# Supplementary Note: Stepwise Substitutions in an Antibody Fv Against a DUF2255 Family Protein

The target is a DUF2255 family protein from Actinomycetes.

Target sequence: MTLAQARTQTCTVITRGRRTGAHHVTRVWFTVIDAHFYAASRRGLQGDWLQNALHSGSLEVRAMGSSWRGPASLVAVEDAPRVVEAFAEKYYKHPKVIAAWRQHAPTFVEVDLREQNAAT

Starting antibody Fv, the first parent: VH: EVQLVESGAEVKKPGSSVKVSCMASGGTFSRYYYSWVRQAPGQGLEWMGGIAPSYGGTNYAQKFQGRVTITADASTSTVYMELSSLRSEDTAVYYCAREPTPSLYTRRDSSSYVWGQGTTVTVSS VL: QSALTQPASLSGSPGQSITISCSGSSSNIDEDQPFSWYQQHPGKAPKLIIYDDDDRASGVSDRLSGSKSGTTASLTISGLQAEDEADYYCSSYDSNSELVFGGGTKLTVL

Modelled complex:
């Protein structure tokens, strides 16, 4: 993942429906820490894309015409504040959202991109 | 205060290679993005490529693909740029530059943007 | 050349304001990527003056301001002074994740 890809404001997460096999495509806020991708679920655990990713154990991520897939898991509640601060650095021009997330962090999914981190 | 210190000036023959070093002082070396930018005499700024040590990859300008290699050594906080098959038009000042990445380990302010002093590489026979 | 077009030269008188444009197109410049501006005096290294479209670097006069609309960035210098005479470069990342510099603008203060 290049710097420009990591800096872009949104990425697309792509999953397959658990029952139907239909593609689910959702635009999300994201950040990267130490080759691990983090996405915020607007609907939390009620989000279809998040449930599909947890069911399959992986998530496909697309940004600036490139695509990655890796193992996906929930960020533990105890670790959420660390991830919120990474989002705060990236989305510093959105102070109202960040203030809300500091009070009540959204659900985050972590994706390990090391297997899909092509040497770029 | 963070500085990028580049290696000294070099004079090279056409067809040879040059390897320029850029040592970062202070801070968390691996969490920044490092670029190499050159400037030929009387010309503009030209990006050659960069490296994101924490993201695990390199990214090269198409013009230099196949001739440039950028590496990082976290144990010495040093970024390297090697340019092969040198020609006279490779005569330039070579700058290393650092910029923040989207992570909690780099501040998104002017202190995260640092340029080296430049290394003059002269290619002549 | 590049995805970013700047005027080759501009001039102004002391006390005037000038604006340097940096034009890309949506086909090759990512609208989400921030623009930076650099000032370079003769014989010196480039100096960052604007980052993240409109944030001034430490020690840069408030006479210098940046803005962006779509894929076009602008640098405005008000109250021109002799020390503003320099080369100015814009930069941003293109759609291929390559850092692009504009061709540079030579600013002359008469």
């Amino acid at each position: 993942m290049t710097l420009a890809q990591a800096r872009t404001q949104t990425c697309t997460v792509i999953t397959r429906g658990r029952r139907t096999g239909a593609h689910h495509v959702t635009r999300v806020w994201f950040t990267v820490i130490d080759a691990h991708f983090y996405a915020a679920s607007r609907r939390g655990l009620q989000g279809d894309w998040l449930q599909n990713a947890l069911h399959s154990g992986s998530l496909e991520v697309r940004a600036m015409g490139s695509s990655w897939r890796g193992p996906a898991s929930l960020v533990a509640v105890e670790d959420a504040p660390r991830v919120v601060e990474a989002f705060a650095e990236k989305y510093y021009k959105h102070p109202k959202v960040i203030a809300a997330w500091r009070q009540h962090a959204p659900t985050f999914v972590e994706v390990d991109l090391r297997e899909q981190n092509a040497a770029t | 205060e963070v500085q990028l210190v580049e290696s000294g000036a070099e004079v090279k023959k056409p067809g040879s290679s040059v390897k320029v070093s850029c040592m970062a002082s202070g801070g968390t070396f691996s969490r920044y993005y490092y670029s190499w930018v050159r400037q030929a005499p009387g010309q503009g700024l030209e990006w050659m490529g960069g490296i994101a040590p924490s993201y695990g990859g390199t990214n090269y300008a198409q013009k230099f693909q196949g001739r440039v290699t950028i590496t990082a050594d976290a144990s010495t906080s040093t970024v390297y740029m090697e340019l092969s098959s040198l020609r006279s038009e490779d005569t330039a000042v070579y700058y290393c530059a650092r910029e923040p990445t989207p992570s909690l380990y780099t501040r998104r302010d002017s202190s995260s943007y640092v340029w080296g002093q430049g290394t003059t590489v002269t290619v002549s026979s | 050349q590049s995805a970013l077009t700047q005027p080759a030269s501009l001039s102004g008188s002391p006390g005037q304001s000038i604006t340097i444009s940096c034009s890309g197109s949506s086909s090759n410049i990512d609208e989400d990527q921030p623009f930076s501006w650099y000032q370079q005096h003769p014989g010196k290294a480039p100096k960052l003056i604007i980052y993240d479209d409109d944030d001034r670097a430490s020690g840069v006069s408030d006479r210098l301001s940046g803005s962006k609309s779509g894929t076009t960035a602008s640098l405005t210098i008000s109250g021109l002074q002799a020390e503003d005479e320099a080369d100015y470069y814009c930069s941003s990342y293109d759609s291929n994740s390559e850092l692009v510099f504009g061709g540079g603008t030579k600013l002359t203060v008469l």

All structures and outcomes below are computed predictions, judged at the modelled binding interface, not laboratory measurements. Residues are numbered sequentially along each chain.

## Step 1: Heavy-chain P to E at position 100 and S to T at position 103

Evaluated heavy-chain P to E at position 100 with S to T at position 103. This binder is predicted to bind far more weakly than the parent, which is retained. Both residues sit in CDR-H3. In the parent, the backbone of P100 hydrogen-bonds to the target's R7, while S103 only grazes V32 and E89. The variant's pose is too uncertain to assign new contacts. Glutamate could in principle pair with R7, so charge alone does not explain the loss, and the two substitutions are not separated.

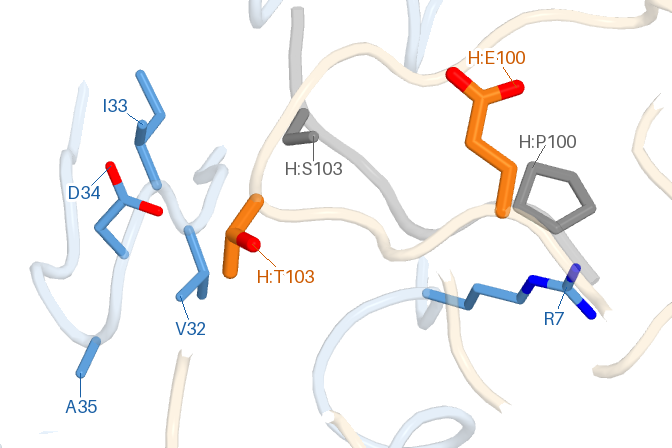
Close-up of heavy-chain P100E and S103T, laid onto the earlier design's pose, with the old side chains gray, the new ones orange and target residues R7, V32, I33, D34 and A35 blue. Each close-up shows one of several predicted models, with close polar atoms joined by dashes; some don't hold up in repeat predictions, and the text doesn't count them.

## Step 2: Light-chain S to D at position 97

The verdict on light-chain S to D at position 97 is strongly reduced predicted binding, and the parent stands. S97, in CDR-L3, hydrogen-bonds to the target's T2 and rests against it. No reliable contacts can be read for D97. A likely reason is that aspartate brings a negative charge to a spot where neutral T2 offers it no opposite charge.

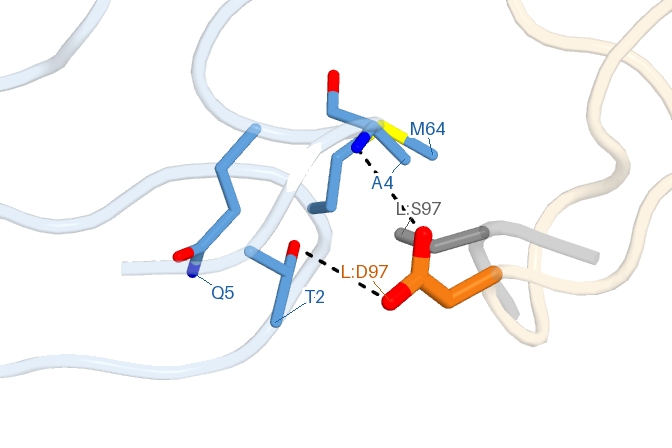
Close-up of light-chain S97D, with target residues T2, A4, Q5 and M64.

## Step 3: Heavy-chain T to R at position 101

For the variant with heavy-chain T to R at position 101, the predicted strength of binding shrinks, and the parent is kept. T101 lies in CDR-H3 against the target's L3. The placement of R101 is not dependable. The long, charged arginine is probably a poorer match than threonine for a nonpolar leucine.

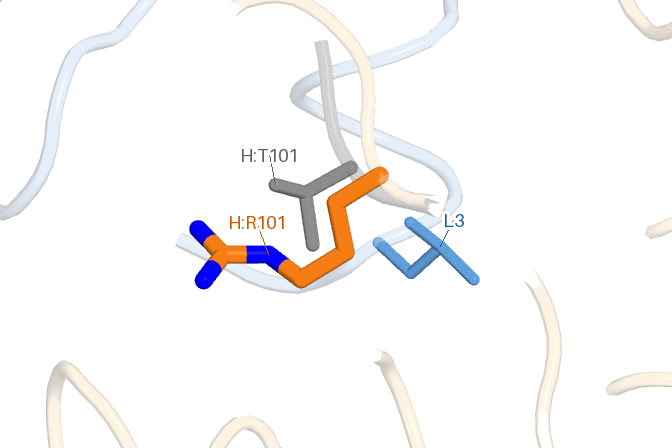
Close-up of heavy-chain T101R, with target residue L3.

## Step 4: Heavy-chain R to Y at position 31 and light-chain Y to R at position 93

After heavy-chain R to Y at position 31 and light-chain Y to R at position 93, the binder likely binds much more loosely, so neither substitution is carried forward. In the parent, R31 in CDR-H1 forms a salt bridge with the target's D34, and Y93 in CDR-L3 covers L3 and A4. The model does not settle where the replacements go. Tyrosine cannot supply the positive charge that D34 pairs with, which may contribute, but the step cannot apportion the loss between the two chains.

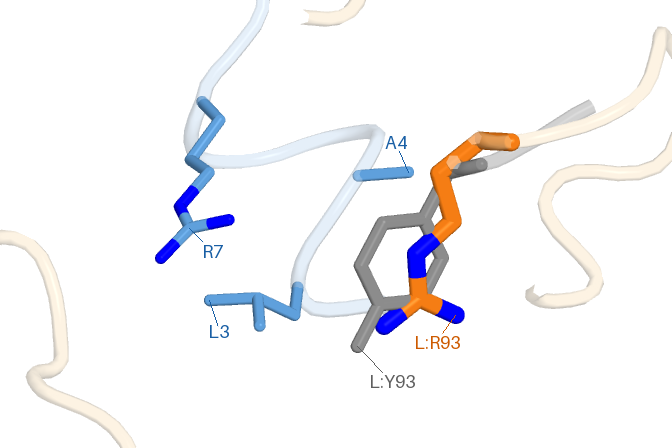
Close-up of light-chain Y93R, laid onto the earlier design's pose, with target residues L3, A4 and R7.

## Step 5: Heavy-chain P to F at position 100 and Y to L at position 105

Here is the takeaway for heavy-chain P to F at position 100 with Y to L at position 105: binding is predicted to deteriorate, and the parent remains. Both positions are in CDR-H3. P100 contributes its backbone hydrogen bond to the target's R7, and Y105 makes only marginal contact with I33 and D34. With the new pose unresolved, the contacts do not show which substitution matters more.

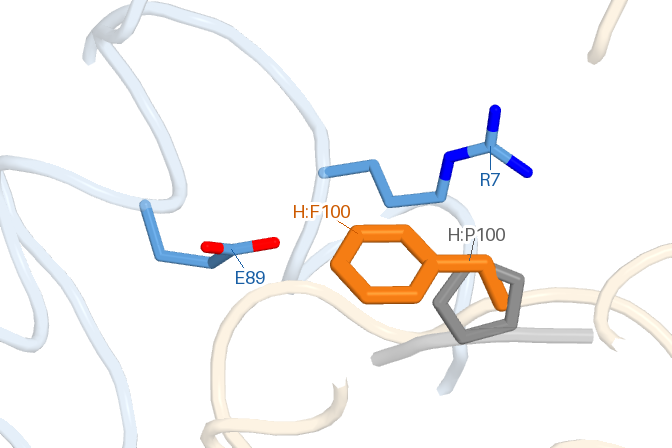
Close-up of heavy-chain P100F, with target residues R7 and E89.

## Step 6: Heavy-chain G to F at position 57 and light-chain P to H at position 34

Evaluated heavy-chain G to F at position 57 with light-chain P to H at position 34. This binder is predicted to bind more weakly than the parent, which carries on unchanged. G57, in CDR-H2, has no lasting target contact, and P34, in CDR-L1, comes only marginally near the target's R7. Little was there to lose, and the variant's contacts are unclear. Phenylalanine's bulk in place of glycine may be hard to accommodate, though the pairing leaves this open.

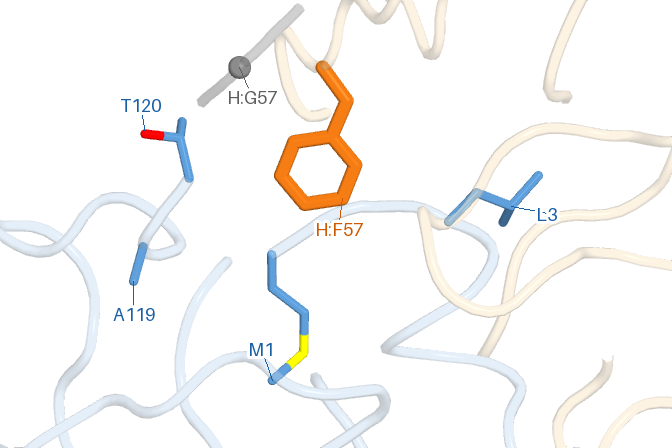
Close-up of heavy-chain G57F, with target residues M1, L3, A119 and T120.

## Step 7: Heavy-chain P to A at position 102 and S to R at position 103

The verdict on heavy-chain P to A at position 102 with S to R at position 103 is strongly reduced predicted binding; the parent is unchanged. In CDR-H3, P102 sits against the target's A6 and R7, beside S103 with its slight contact to V32 and E89. The new side chains cannot be placed with confidence. Alanine offers less nonpolar surface than proline, a possible cause, but the arginine was introduced at the same time.

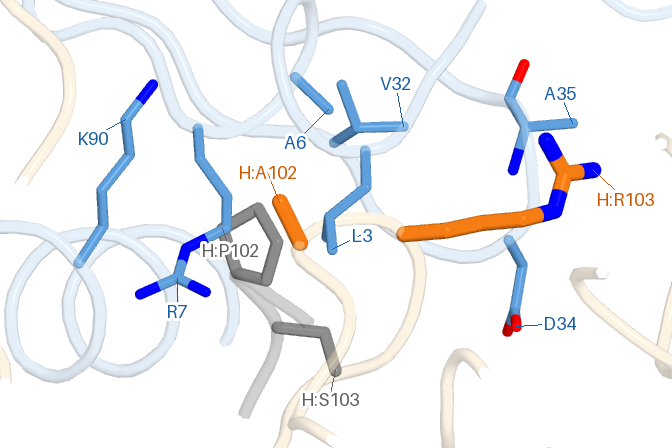
Close-up of heavy-chain P102A and S103R, with target residues L3, A6, R7, V32, D34, A35 and K90.

## Step 8: Heavy-chain T to I at position 58, E to M at position 99 and P to F at position 102

For the variant with heavy-chain T to I at position 58, E to M at position 99 and P to F at position 102, the predicted strength of binding shrinks greatly, and the parent is retained. T58, in CDR-H2, has no stable contact. In CDR-H3, E99 touches the target's L3 and forms a salt bridge with R7, while P102 lies on A6 and R7. The variant's own contacts are unresolved. Methionine cannot keep the salt bridge, a plausible part of the loss, but three changes are entangled here.

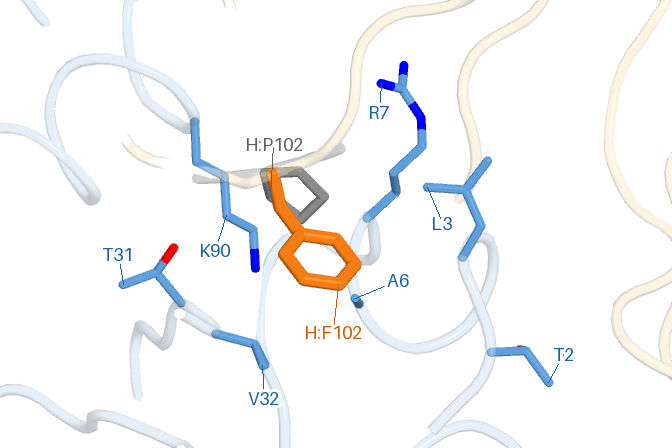
Close-up of heavy-chain P102F, with target residues T2, L3, A6, R7, T31, V32 and K90.

## Step 9: Heavy-chain L to P at position 104 and T to I at position 106

After heavy-chain L to P at position 104 and T to I at position 106, the binder likely binds much tighter, and both substitutions pass into the new parent. In CDR-H3, L104 contacts the target's R82, E85 and A86; P104 keeps all three and adds I33. Position 106 has the same faint contact with E89 before and after. Elsewhere, heavy-chain Y55 gains contact with D34, while the backbone of heavy-chain R108 loses a hydrogen bond to E89. The added nonpolar contact with I33 may help, though this step does not isolate position 104.

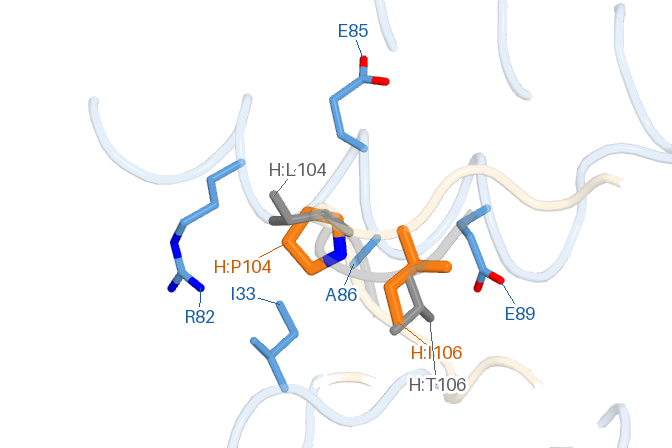
Close-up of heavy-chain L104P and T106I, with target residues I33, R82, E85, A86 and E89.

## Step 10: Heavy-chain P to S at position 104

Here is the takeaway for heavy-chain P to S at position 104: binding is predicted to deteriorate, and P104 stays in the parent. S104 hydrogen-bonds to the target's E89 through both backbone and side chain, but gives up the contacts with I33, R82, E85 and A86. Nearby, S103 gains a hydrogen bond to T31 and contact with A86, and Y105 gains a hydrogen bond to the backbone of R82. Y55 loses D34, and R108 loses its packing against E89. The new polar bonds apparently do not repay the lost contact surface.

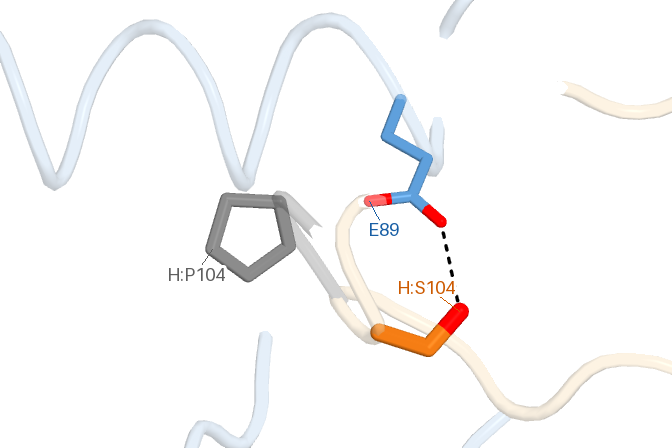
Close-up of heavy-chain P104S, with the old binder laid onto the new pose and target residue E89.

## Step 11: Heavy-chain P to I at position 100

Evaluated heavy-chain P to I at position 100. This binder is predicted to bind more weakly than the parent, which is kept. The backbone hydrogen bond from this CDR-H3 position to the target's R7 survives, so its loss is not the explanation. Changes appear elsewhere: heavy-chain R108 leaves Y92, light-chain Q33 trades A4 for M64 and a hydrogen bond to T8, and light-chain S97 loses its hydrogen bond to T2. Light-chain D32 gains a salt bridge with R27. How isoleucine leads to these shifts is not evident from the contacts.

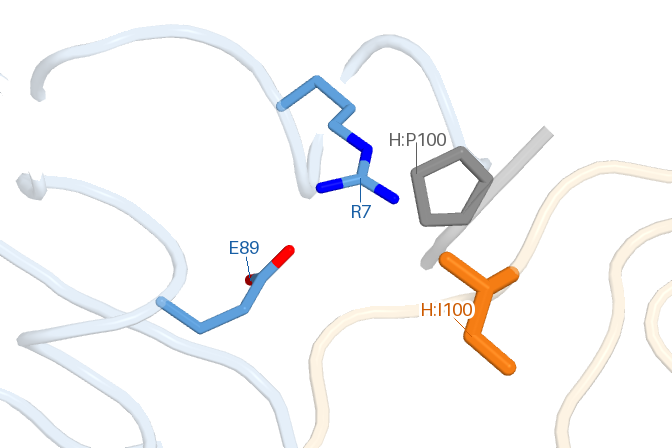
Close-up of heavy-chain P100I, with target residues R7 and E89.

## Step 12: Light-chain D to E at position 30 and D to G at position 55

The verdict on light-chain D to E at position 30 with D to G at position 55 is essentially unchanged predicted binding, so the parent is not replaced. D30, in CDR-L1, lies against the target's M64; E30 hardly reaches it. D55, in CDR-L2, hydrogen-bonds to Y92 and forms a salt bridge with K93, and G55 does neither. D52 also loses its hydrogen bonds to Y92 and K93, and D54 its salt bridge with K93, while D53 gains one and P34 gains contact with R7. One acidic residue may partly stand in for another near positively charged K93.

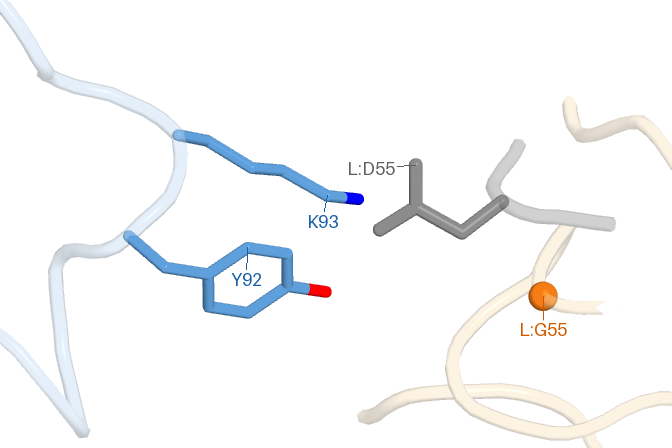
Close-up of light-chain D55G, with target residues Y92 and K93.

## Step 13: Light-chain D to I at position 30

For the variant with light-chain D to I at position 30, the predicted strength of binding grows, and I30 enters the new parent. The residue contacts the target's M64 before and after, with no other contact change recorded. Nonpolar isoleucine is probably a better companion for methionine than charged aspartate.

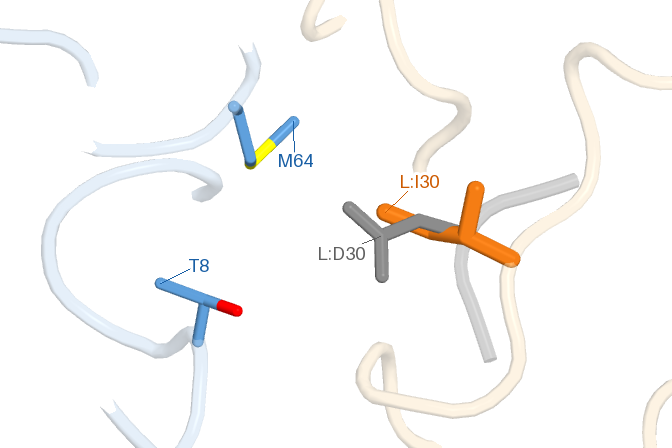
Close-up of light-chain D30I, with target residues T8 and M64.

## Step 14: Light-chain Q to P at position 33

After light-chain Q to P at position 33, the binder likely binds much more loosely, and Q33 stays. In CDR-L1, the Q33 side chain hydrogen-bonds to the backbone of the target's A4 and rests on that residue; P33 has no durable contact. Light-chain D32 also loses T8 and Q9, and Y93 loses L3. Gains by heavy-chain N59 at T2, heavy-chain R108 at E89 (a salt bridge) and light-chain S97 at M64 do not compensate in the prediction. Proline's side chain cannot hydrogen-bond, which likely matters here.

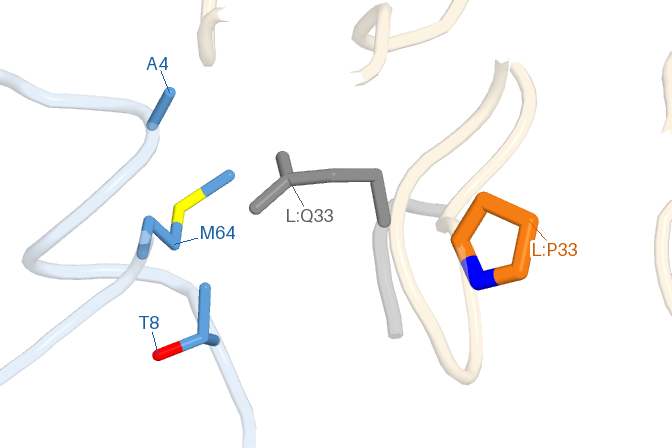
Close-up of light-chain Q33P, with target residues A4, T8 and M64.

## Step 15: Heavy-chain E to I at position 99, heavy-chain S to Y at position 103 and light-chain D to N at position 32

Here is the takeaway for heavy-chain E to I at position 99 and S to Y at position 103, with light-chain D to N at position 32: binding is predicted to deteriorate sharply, and the parent continues. In CDR-H3, E99 contacts the target's L3, and S103 skims E85, A86 and E89. In CDR-L1, D32 hydrogen-bonds to T8 and touches T8 and Q9. The new arrangement is not clear enough to say which contacts survive, or which of the three substitutions does the damage.

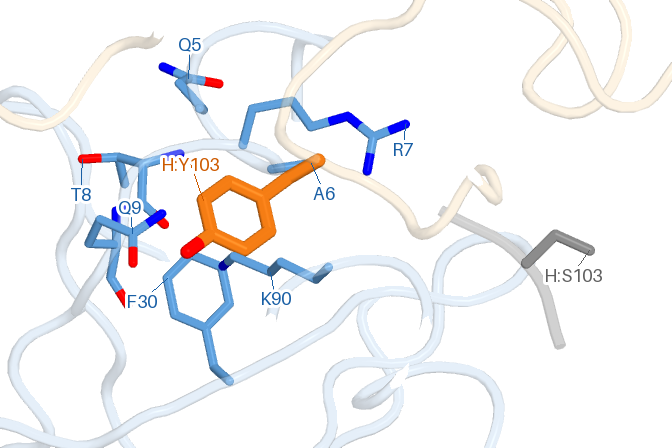
Close-up of heavy-chain S103Y, laid onto the earlier design's pose, with target residues Q5, A6, R7, T8, Q9, F30 and K90.

## Step 16: Heavy-chain P to V at position 104

Evaluated heavy-chain P to V at position 104. This binder is predicted to bind far more weakly than the parent, which keeps P104. V104 still meets the target's E85 and A86 but loses I33 and R82. Heavy-chain R31 also loses its salt bridge with D34, and R108 its contact with R7. Gains include heavy-chain N59 on T2, a salt bridge from E99 to R7 and a backbone hydrogen bond from R108 to E89. Valine is nonpolar too, so the narrower contact, rather than polarity, seems the likelier problem.

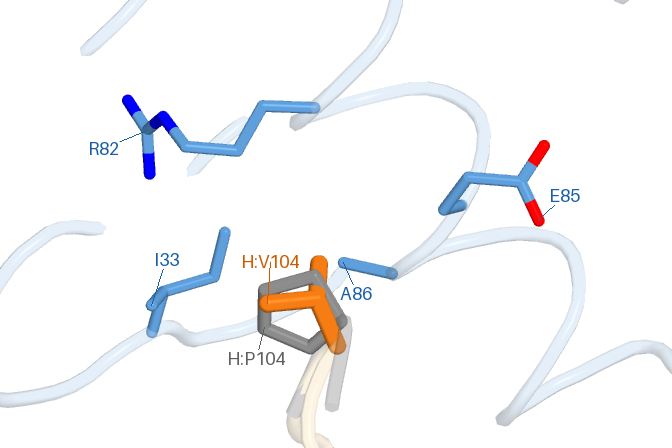
Close-up of heavy-chain P104V, with target residues I33, R82, E85 and A86.

## Step 17: Heavy-chain Y to W at position 33, Y to L at position 55 and I to K at position 106

The verdict on heavy-chain Y to W at position 33, Y to L at position 55 and I to K at position 106 is improved predicted binding, and all three enter the new parent. W33, in CDR-H1, keeps the target's L3 and adds T2. L55, in CDR-H2, exchanges D34 for V32. K106, in CDR-H3, still only brushes E89. Heavy-chain N59 gains T2, R107 gains Y92, and R108 gains a hydrogen bond to the backbone of E89 but loses packing there; T101 loses L3. Tryptophan's larger aromatic surface may help, but no single substitution can claim the gain.

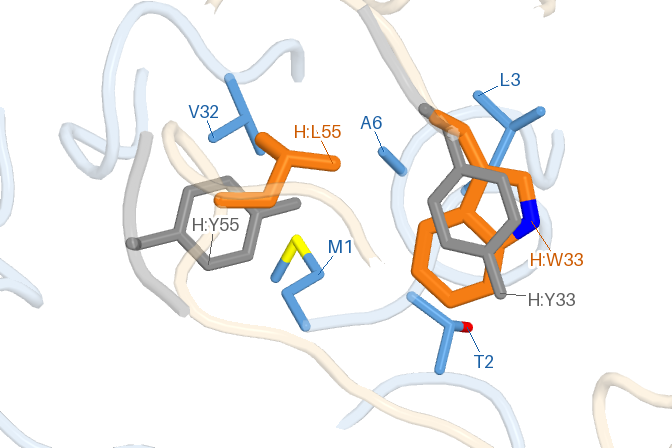
Close-up of heavy-chain Y33W and Y55L, with the old binder laid onto the new pose and target residues M1, T2, L3, A6 and V32.

## Final design

The product of step 17 is the best design overall, with binding predicted to be far stronger than that of the starting antibody. It carries heavy-chain W33, L55, P104 and K106, and light-chain I30.

Final antibody Fv: VH: EVQLVESGAEVKKPGSSVKVSCMASGGTFSRYWYSWVRQAPGQGLEWMGGIAPSLGGTNYAQKFQGRVTITADASTSTVYMELSSLRSEDTAVYYCAREPTPSPYKRRDSSSYVWGQGTTVTVSS VL: QSALTQPASLSGSPGQSITISCSGSSSNIIEDQPFSWYQQHPGKAPKLIIYDDDDRASGVSDRLSGSKSGTTASLTISGLQAEDEADYYCSSYDSNSELVFGGGTKLTVL

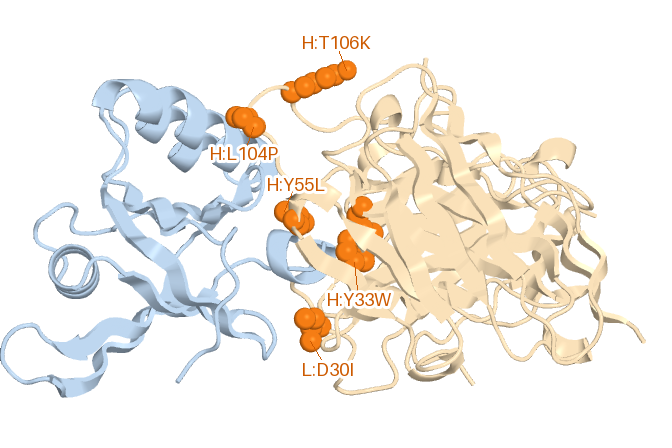
The whole final complex, with the target pale blue, the binder pale orange and the side chains that differ from the start shown as orange spheres.

## What this target wants from a binder

The predictions favor proline at heavy-chain position 104, where it reaches the target's I33, R82, E85 and A86. Leucine, serine and valine all lack the I33 contact; serine and valine do worse when tested alone, and leucine was replaced only alongside a change at position 106. Proline is also favored at heavy-chain position 100: isoleucine alone is worse even with the R7 hydrogen bond intact, and glutamate and phenylalanine fare poorly in combinations.

Around the target's T2, L3 and A4, the predictions favor aromatic side chains at heavy-chain 33 and light-chain 93, a small neutral serine at light-chain 97, and glutamine at light-chain 33 to bond with the A4 backbone. The support for tryptophan at heavy-chain 33, and for leucine facing V32 from heavy-chain 55, comes from a combined step. Near M64, nonpolar isoleucine at light-chain 30 is preferred to aspartate.

Charge also has its places. Arginine at heavy-chain 31 suits D34, although its replacement was tested only with another change. Acidic residues in CDR-L2 suit K93 and Y92, but light-chain D55 appears dispensable, at least when D30 becomes glutamate in the same step.

The substitutions to avoid are arginine at heavy-chain 101, aspartate at light-chain 97 and proline at light-chain 33. More cautiously, because the evidence comes from combinations, heavy-chain P102, S103 and E99 are best left alone. Extra hydrogen bonds are not a reliable guide by themselves: serine at heavy-chain 104 gains several and is still predicted to bind less well.